Designing a nanobody against a cytoplasmic protein from Thermotogae

A tryptophan is the landmark of this site on a cytoplasmic protein from Thermotogae bacteria. It sits on a helix, with other hydrophobic side chains and several charged ones nearby. The binder is a nanobody, whose three variable loops are CDR1, CDR2 and CDR3.

Target sequence: MERVIVTIEASMEGTVDNFLLMRHRDVEYLKEALVTDDFERMMEIVKNLNNEGRCCGFDFIASIGTKLFAAASEKNKLAAEICVDLFSWYMTRIRTEVFGE

Starting nanobody: QVQLVESGGGLVQAGGSLRLSCAASGSISDVGVMGWYRQAPGKERELVAAIVNRRNTNYADSVKGRFTISRDNAKNTVYLQMNSLKPEDTAVYYCNFLQFRPSGGSFDEEDYWGKGTPVTVSS

The predicted pose of the binder on its target:
Amino acid sequence: MERVIVTIEASMEGTVDNFLLMRHRDVEYLKEALVTDDFERMMEIVKNLNNEGRCCGFDFIASIGTKLFAAASEKNKLAAEICVDLFSWYMTRIRTEVFGE
Amino acid sequence: QVQLVESGGGLVQAGGSLRLSCAASGSISDVGVMGWYRQAPGKERELVAAIVNRRNTNYADSVKGRFTISRDNAKNTVYLQMNSLKPEDTAVYYCNFLQFRPSGGSFDEEDYWGKGTPVTVSS
């Protein structure tokens, strides 16, 4: 089983932990929005994820946020389901490592 | 680098079945979305079915219950079993692999397409 290792600076550890905690909640809210076809809710959840993901060093999360926003804005449920599946999977595989001494 | 080769298309009568294959070769990641798109003449390409990370299958509403996507990991091959075919299923079917390769705590996104395999369903 392949893990995704994200290397972070020690000074960023608390910020990254909080970021990931919020992303775990986002996945659960996105699953709920999919059940109710609430595309506006999906867009609201991910609207800043491109910038926030890049700023915290999680380009995959940023990319998924961009794709999910686009899918939701088009009301493309199939594309949105795929994005949420990828996001959910990624959140179960992330492992952070602090580099430096 | 990944190469995708589709096969299994052809001419079939309405109500019939076809099984499409997409053989992937090269440097294959376990992380990605393998799927089938189709494009009918004069229409936009549309996603038909996908497997996310070898686990979750997703289908367009128009094909649910009739089409089944599956994957043989040993052969790196994805299949689309198409049953109860209708004339509106007539299209060129494209295999797609959007793979994500680990790179420095993130992923490199790689998008690969096959050349397409035509499917014609006659009434």
């Amino acid at each position: 089983m392949e893990r995704v290792i994200v290397t972070i600076e020690a000074s960023m550890e608390g910020t990254v932990d909080n970021f990931l905690l919020m992303r775990h909640r986002d996945v659960e809210y996105l699953k709920e929005a999919l059940v109710t076809d609430d595309f506006e809710r999906m867009m609201e959840i991910v609207k800043n994820l491109n910038n926030e993901g890049r700023c915290c060093g999680f380009d995959f999360i940023a990319s998924i946020g961009t794709k999910l926003f686009a899918a939701a804005s088009e009301k493309n449920k199939l594309a949105a389901e795929i994005c949420v599946d990828l996001f959910s999977w990624y959140m179960t595989r992330i492992r952070t490592e602090v580099f430096g001494e | 680098q990944v190469q995708l080769v589709e096969s299994g298309g052809g001419l079939v009568q309405a109500g019939g079945s076809l099984r499409l294959s997409c053989a992937a070769s090269g440097s294959i990641s376990d992380v990605g979305v393998m799927g089938w798109y189709r494009q009918a003449p004069g229409k936009e390409r549309e996603l038909v079915a996908a497997i996310v990370n070898r686990r979750n299958t997703n289908y367009a509403d128009s094909v649910k219950g009739r089409f089944t996507i599956s994957r043989d990991n040993a052969k790196n091959t994805v299949y689309l079993q198409m049953n109860s075919l209708k004339p509106e299923d007539t299209a060129v079917y494209y295999c797609n692999f959007l793979q994500f390769r680990p790179s420095g705590g993130s992923f490199d996104e790689e998008d690969y397409w096959g050349k397409g395999t035509p499917v014609t369903v006659s009434s």

All structures and binding outcomes here are computed, and none comes from an experiment. Each variant is built on and compared with the working design, the best so far. Numbering runs sequentially along each chain rather than by an antibody scheme. Residues belong to the nanobody unless marked as the target's.

1. Q: A50 in CDR2 only grazes target I82. What does A50L do? A: It is predicted to diminish binding, and the starting nanobody remains the working design. The variant has no reliable pose, so the cause is uncertain, but there may be little room for a larger side chain.

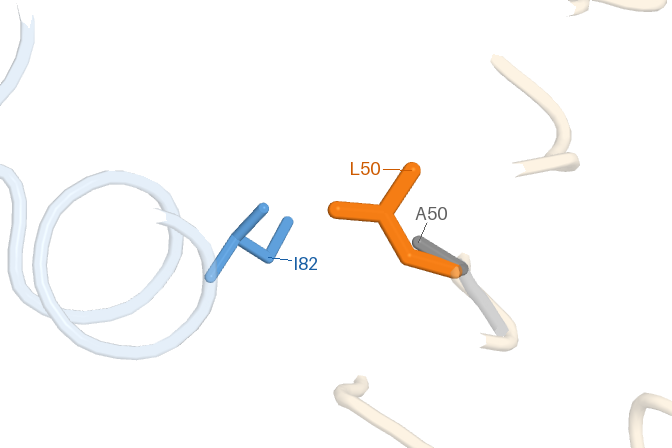
A50L near target I82, with the variant laid onto the earlier pose, the old side chain gray, the new one orange and the target's residue blue. These views use one predicted model apiece and draw its polar contacts as dashes; a bond that most other predictions lack is treated as absent in the text.

2. Q: V52 in CDR2 rests against target I82, D85 and L86. What follows from V52Y? A: Computed binding goes down, and valine stays. No dependable pose emerges. A compact side chain already meets this helix, and a tyrosine ring probably crowds it.

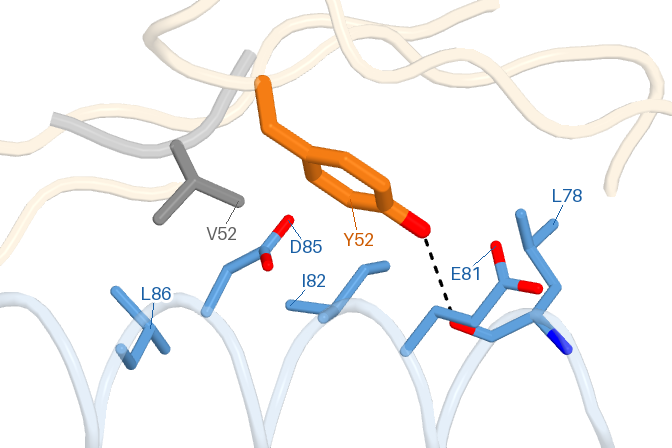
V52Y with target L78, E81, I82, D85 and L86.

3. Q: V33 in CDR1 contacts target I82 and L86, while F107 in CDR3 contacts target V4, F60 and Y90. How does V33Y/F107Y fare? A: Predicted binding is about level, and neither swap is kept. Y107 retains its partners, but Y33 and F100 both lose target L86. V31 gains target F60, and S106 hydrogen-bonds to the backbone of target D59, so gains may offset losses.

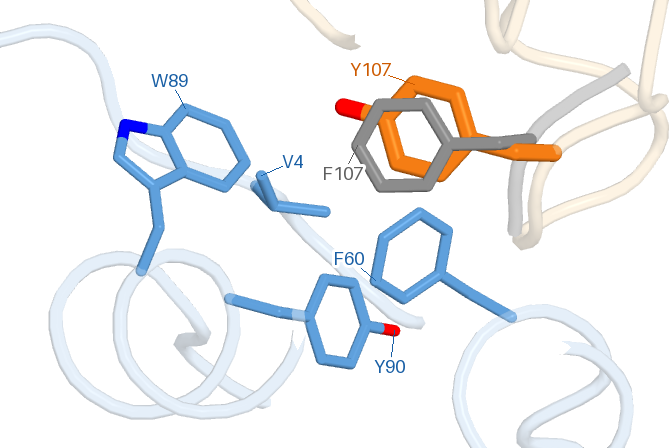
F107Y with target V4, F60, W89 and Y90.

4. Q: V31 in CDR1 lies against the tryptophan, target W89, and S106 in CDR3 brushes target D59 and F60. What about V31R/S106P? A: The variant is predicted to bind worse and is dropped. Its pose is uncertain. Arginine may suit the hydrophobic contact poorly, or proline may constrain the loop, and the pair cannot tell us which.

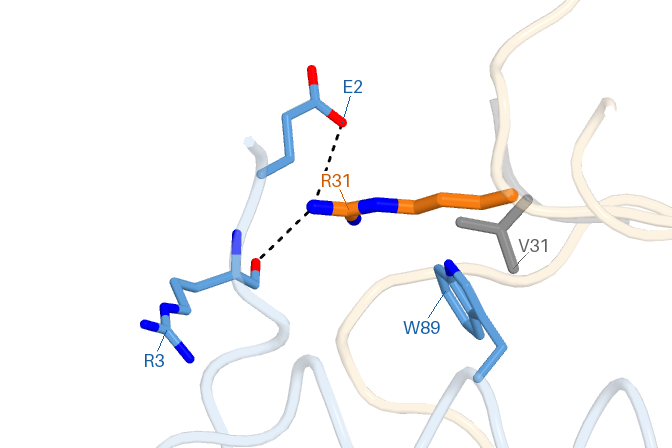
V31R with target E2, R3 and W89.

5. Q: A50 skims target I82, and S106 skims target D59 and F60. What happens with A50L/S106R? A: Computed binding falls, so both are discarded. Again the model finds no reliable pose. A50L diminishes predicted binding alone, so this says little about arginine at 106.

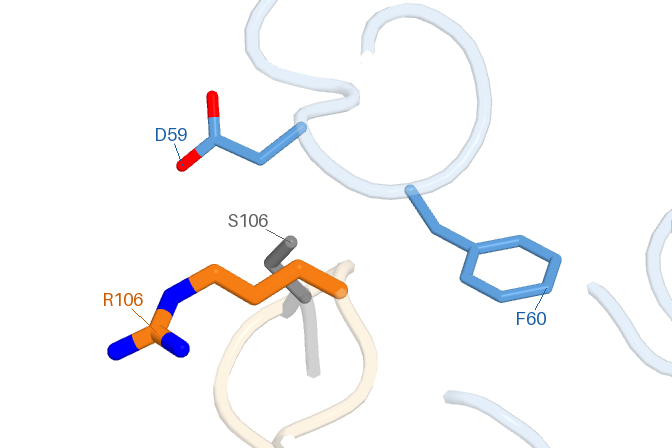
S106R with target D59 and F60.

6. Q: F100 in CDR3 sits against target F60 and L86, and A50 is at the edge of target I82. What does A50Q/F100G do? A: It is predicted to diminish binding sharply and is set aside. No pose is trustworthy. Glycine removes a ring from a hydrophobic patch and loosens the backbone, while glutamine may crowd position 50. Either could contribute.

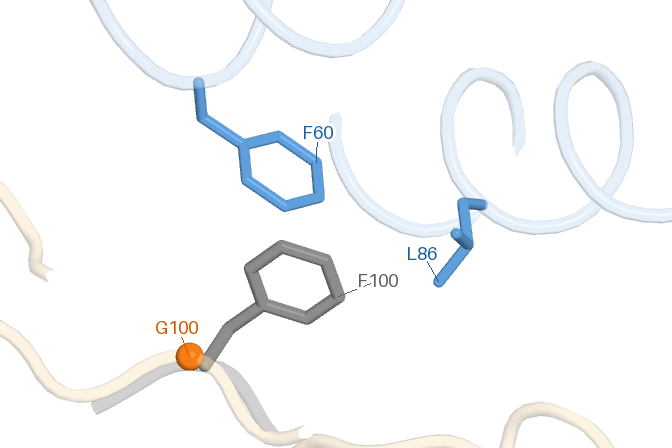
F100G with target F60 and L86, the variant laid onto the earlier pose.

7. Q: V33 touches target I82 and L86, and F107 touches target V4, F60 and Y90. How does V33I/F107L compare? A: Computed binding hardly moves, and the working design stands. I33 holds both partners, while L107 keeps only target F60. The ring's wider reach seems dispensable, unless isoleucine compensates.

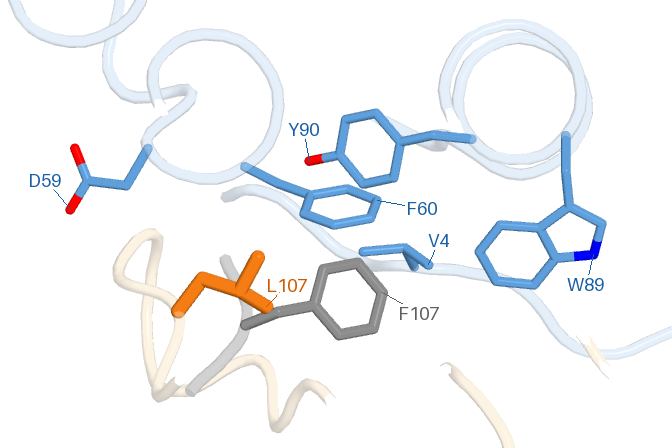
F107L with target V4, D59, F60, W89 and Y90.

8. Q: In CDR1, D30 is near the like charge of target E2, and V31 meets target W89. What comes of D30L/V31L? A: Predicted binding is essentially unchanged, so neither is adopted. L30 rests on target E2, and L31 reaches target F60 as well as W89. The contacts do not explain why less repulsion and more packing bring no gain.

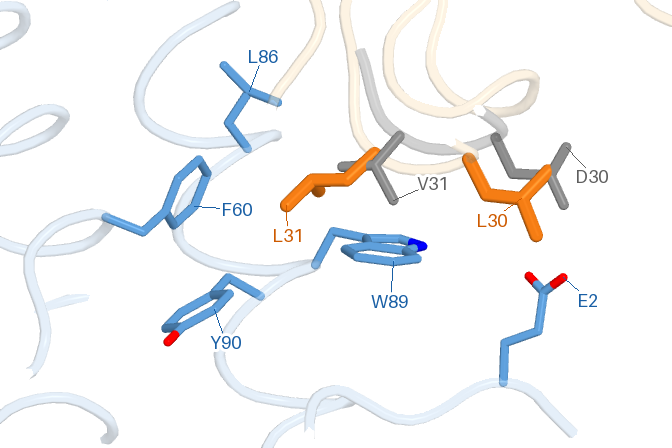
D30L/V31L with target E2, F60, L86, W89 and Y90.

9. Q: In CDR2, N53 contacts target W89, while N58 touches target I82 and hydrogen-bonds to target D85. What does N53T/N58R do? A: It is predicted to boost binding greatly and becomes the working design. T53 still meets target W89. R58 lies along target E81 and I82 and forms salt bridges with target E81 and D85. A long, positive side chain spanning these acids is the likely reason, though neither swap is tested alone.

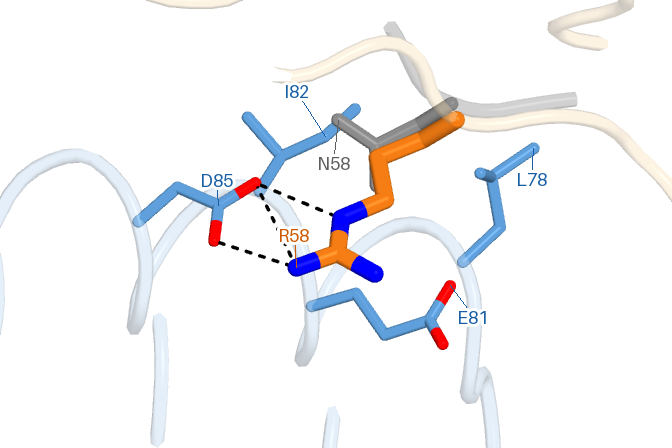
N58R with target L78, E81, I82 and D85.

10. Q: R58 bridges target E81 and D85, and F107 now touches target V4, F60, W89 and Y90. What is the effect of R58K/F107T? A: Computed binding goes down, and both are left behind. K58 contacts target L78 and E81 but forms a salt bridge only with D85, and T107 keeps just target F60. New contacts by N56, P102 and G105 do not make up the difference. Lysine may span the acids less well than arginine's broad tip, but the lost ring could also matter.

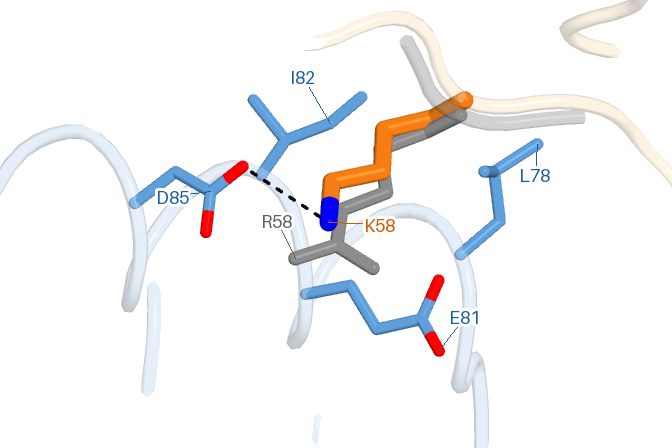
R58K with target L78, E81, I82 and D85.

11. Q: In CDR2, T53 rests on target W89, and Y59 grazes target L78. How does T53Y/Y59L fare? A: The variant is predicted to bind worse, so the working design holds. Both new residues keep the same partners, and A50 settles against target I82. These contacts offer no clear explanation.

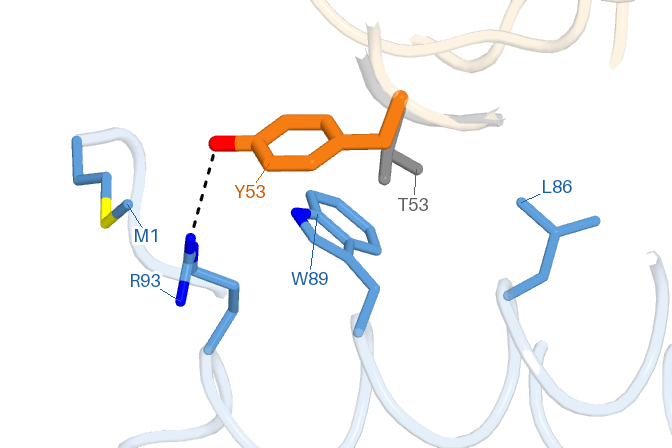
T53Y with target M1, L86, W89 and R93.

12. Q: R58 pairs with target E81 and D85, and G105 in CDR3 brushes target I5, V6 and Y90. What follows from R58E/G105Y? A: Computed binding drops steeply, and neither is kept. E58 puts negative charge beside both acids. Y105 contacts target T7 and hydrogen-bonds to its backbone, and A50 gains target I82, while F107 loses target V4, W89 and Y90. Repulsion is a plausible cause, though changes in CDR3 may share the blame.

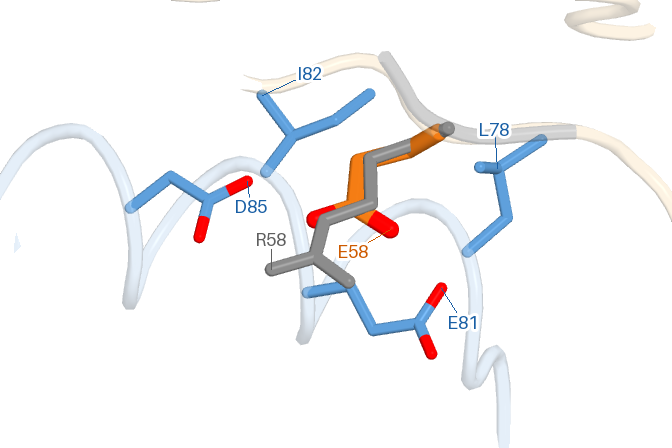
R58E with target L78, E81, I82 and D85.

13. Q: Neither R54 in CDR2 nor S103 in CDR3 has a steady target contact. What does R54N/S103R do? A: Computed binding goes up, and both enter the working design. N54 only grazes target D85 and W89, and R103 has no lasting partner. Elsewhere, P102 gains target V4, G105 forms a backbone-to-backbone hydrogen bond with target D59, and F107 trades target V4, W89 and Y90 for D59. The benefit may be indirect, through a resettled CDR3, and cannot be assigned to either swap.

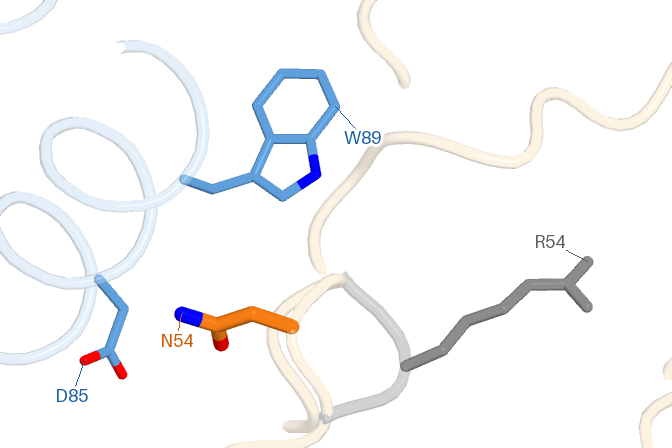
R54N with target D85 and W89, the old binder laid onto the new pose.

14. Q: N54 skims target D85 and W89, while N56 in CDR2 touches and hydrogen-bonds to target D85. What about N54Y/N56Y? A: The pair is predicted to diminish binding and is dropped. Y54 has no steady contact, and Y56 touches target D85 without the hydrogen bond. F107 returns from target D59 to V4 and Y90, and the recent P102 and G105 contacts vanish. Losing the hydrogen bonds may account for the decline.

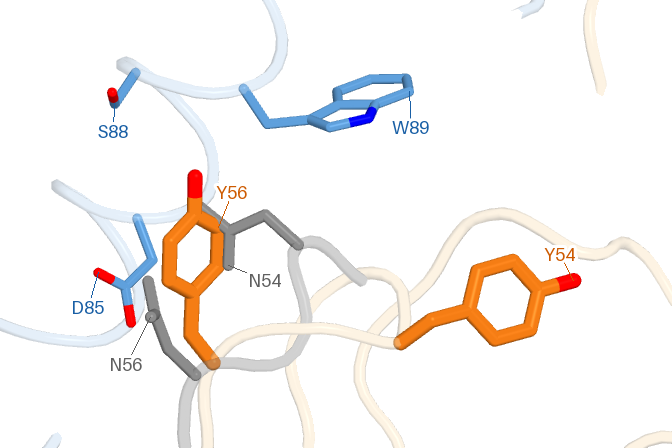
N54Y/N56Y with target D85, S88 and W89.

15. Q: P102 in CDR3 lies against target V4 and W89. What happens with P102F? A: This variant is predicted to bind better and becomes the working design. F102 keeps both partners and adds target F60 and Y90. As the only swap it earns the credit, probably because its ring covers the aromatic patch more fully than proline can.

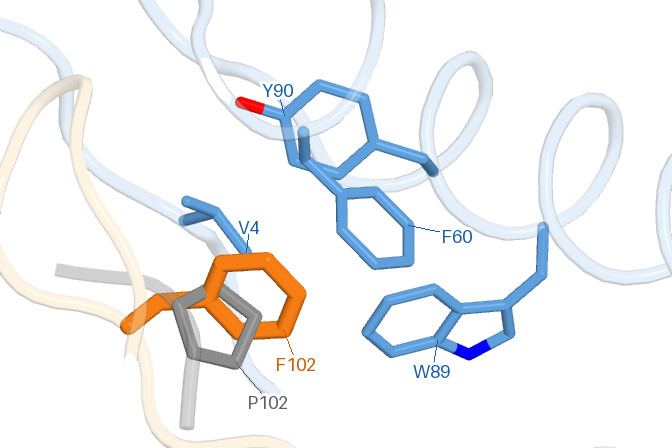
P102F with target V4, F60, W89 and Y90.

16. Q: R55 in CDR2 makes only glancing contact with target W89. How does R55K compare? A: Computed binding stays about the same, and arginine remains. K55 has no steady partner, suggesting that this peripheral position accepts either positive side chain.

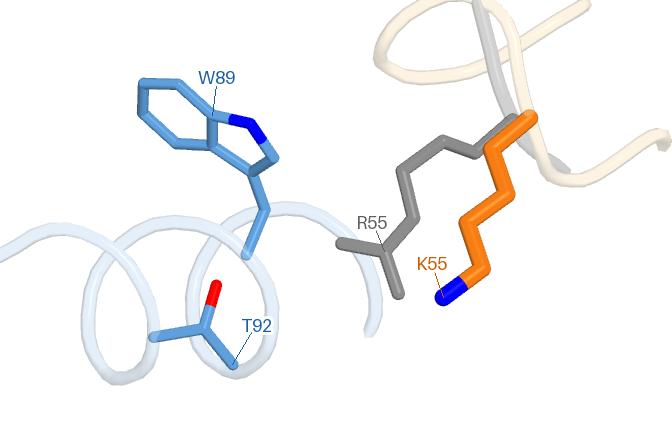
R55K with target W89 and T92.

17. Q: In CDR3, S106 grazes target D59, and E109 forms a salt bridge with target K67. What comes of S106A/E109Q? A: Predicted binding shows little change, and neither is adopted. A106 still brushes target D59, while Q109 only skims target K67. The lost bridge may be worth little, as is common for charge pairs exposed to water.

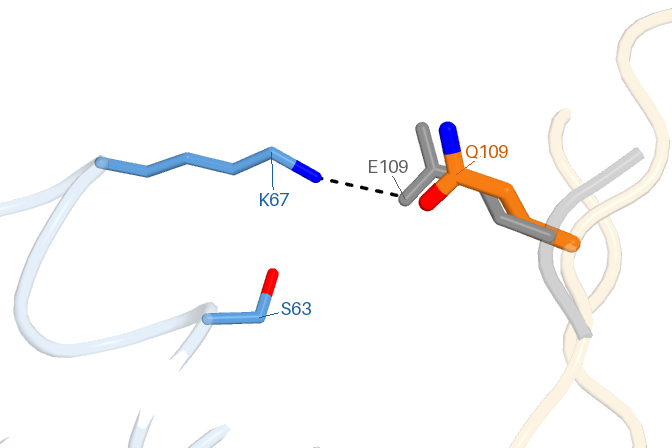
E109Q with target S63 and K67.

The best design overall carries N53T/R54N/N58R/P102F/S103R. It is predicted to bind far better than the start, and its interface is modelled with confidence.

Final nanobody: QVQLVESGGGLVQAGGSLRLSCAASGSISDVGVMGWYRQAPGKERELVAAIVTNRNTRYADSVKGRFTISRDNAKNTVYLQMNSLKPEDTAVYYCNFLQFRFRGGSFDEEDYWGKGTPVTVSS

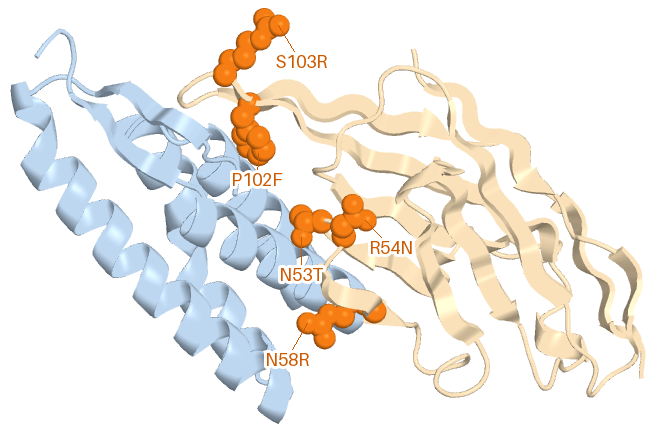
The whole final complex, with the target pale blue, the binder pale orange and side chains that differ from the start as orange spheres.

What does this target want from a binder? The predictions favor positive charge facing target E81 and D85, with arginine at 58 the best of the residues tried. They also favor aromatic cover for the hydrophobic patch: F102 against target V4, F60, W89 and Y90, and F100 against target F60 and L86.

Around these, the modelled interface uses compact side chains, with V33 and V52 on target I82 and L86, V31 and T53 on target W89, and N56 beside target D85. Framework L47 covers target L78, and the G105 backbone pairs with that of target D59. Positions 30, 31, 33, 55, 107 and 109 accept some swaps with little predicted change.

The predictions argue most directly against leucine at 50 and tyrosine at 52, where bulk seems unwelcome. On the less certain evidence of paired swaps, they also disfavor an acid at 58, removal of the ring at 100, and tyrosines along positions 53, 54 and 56.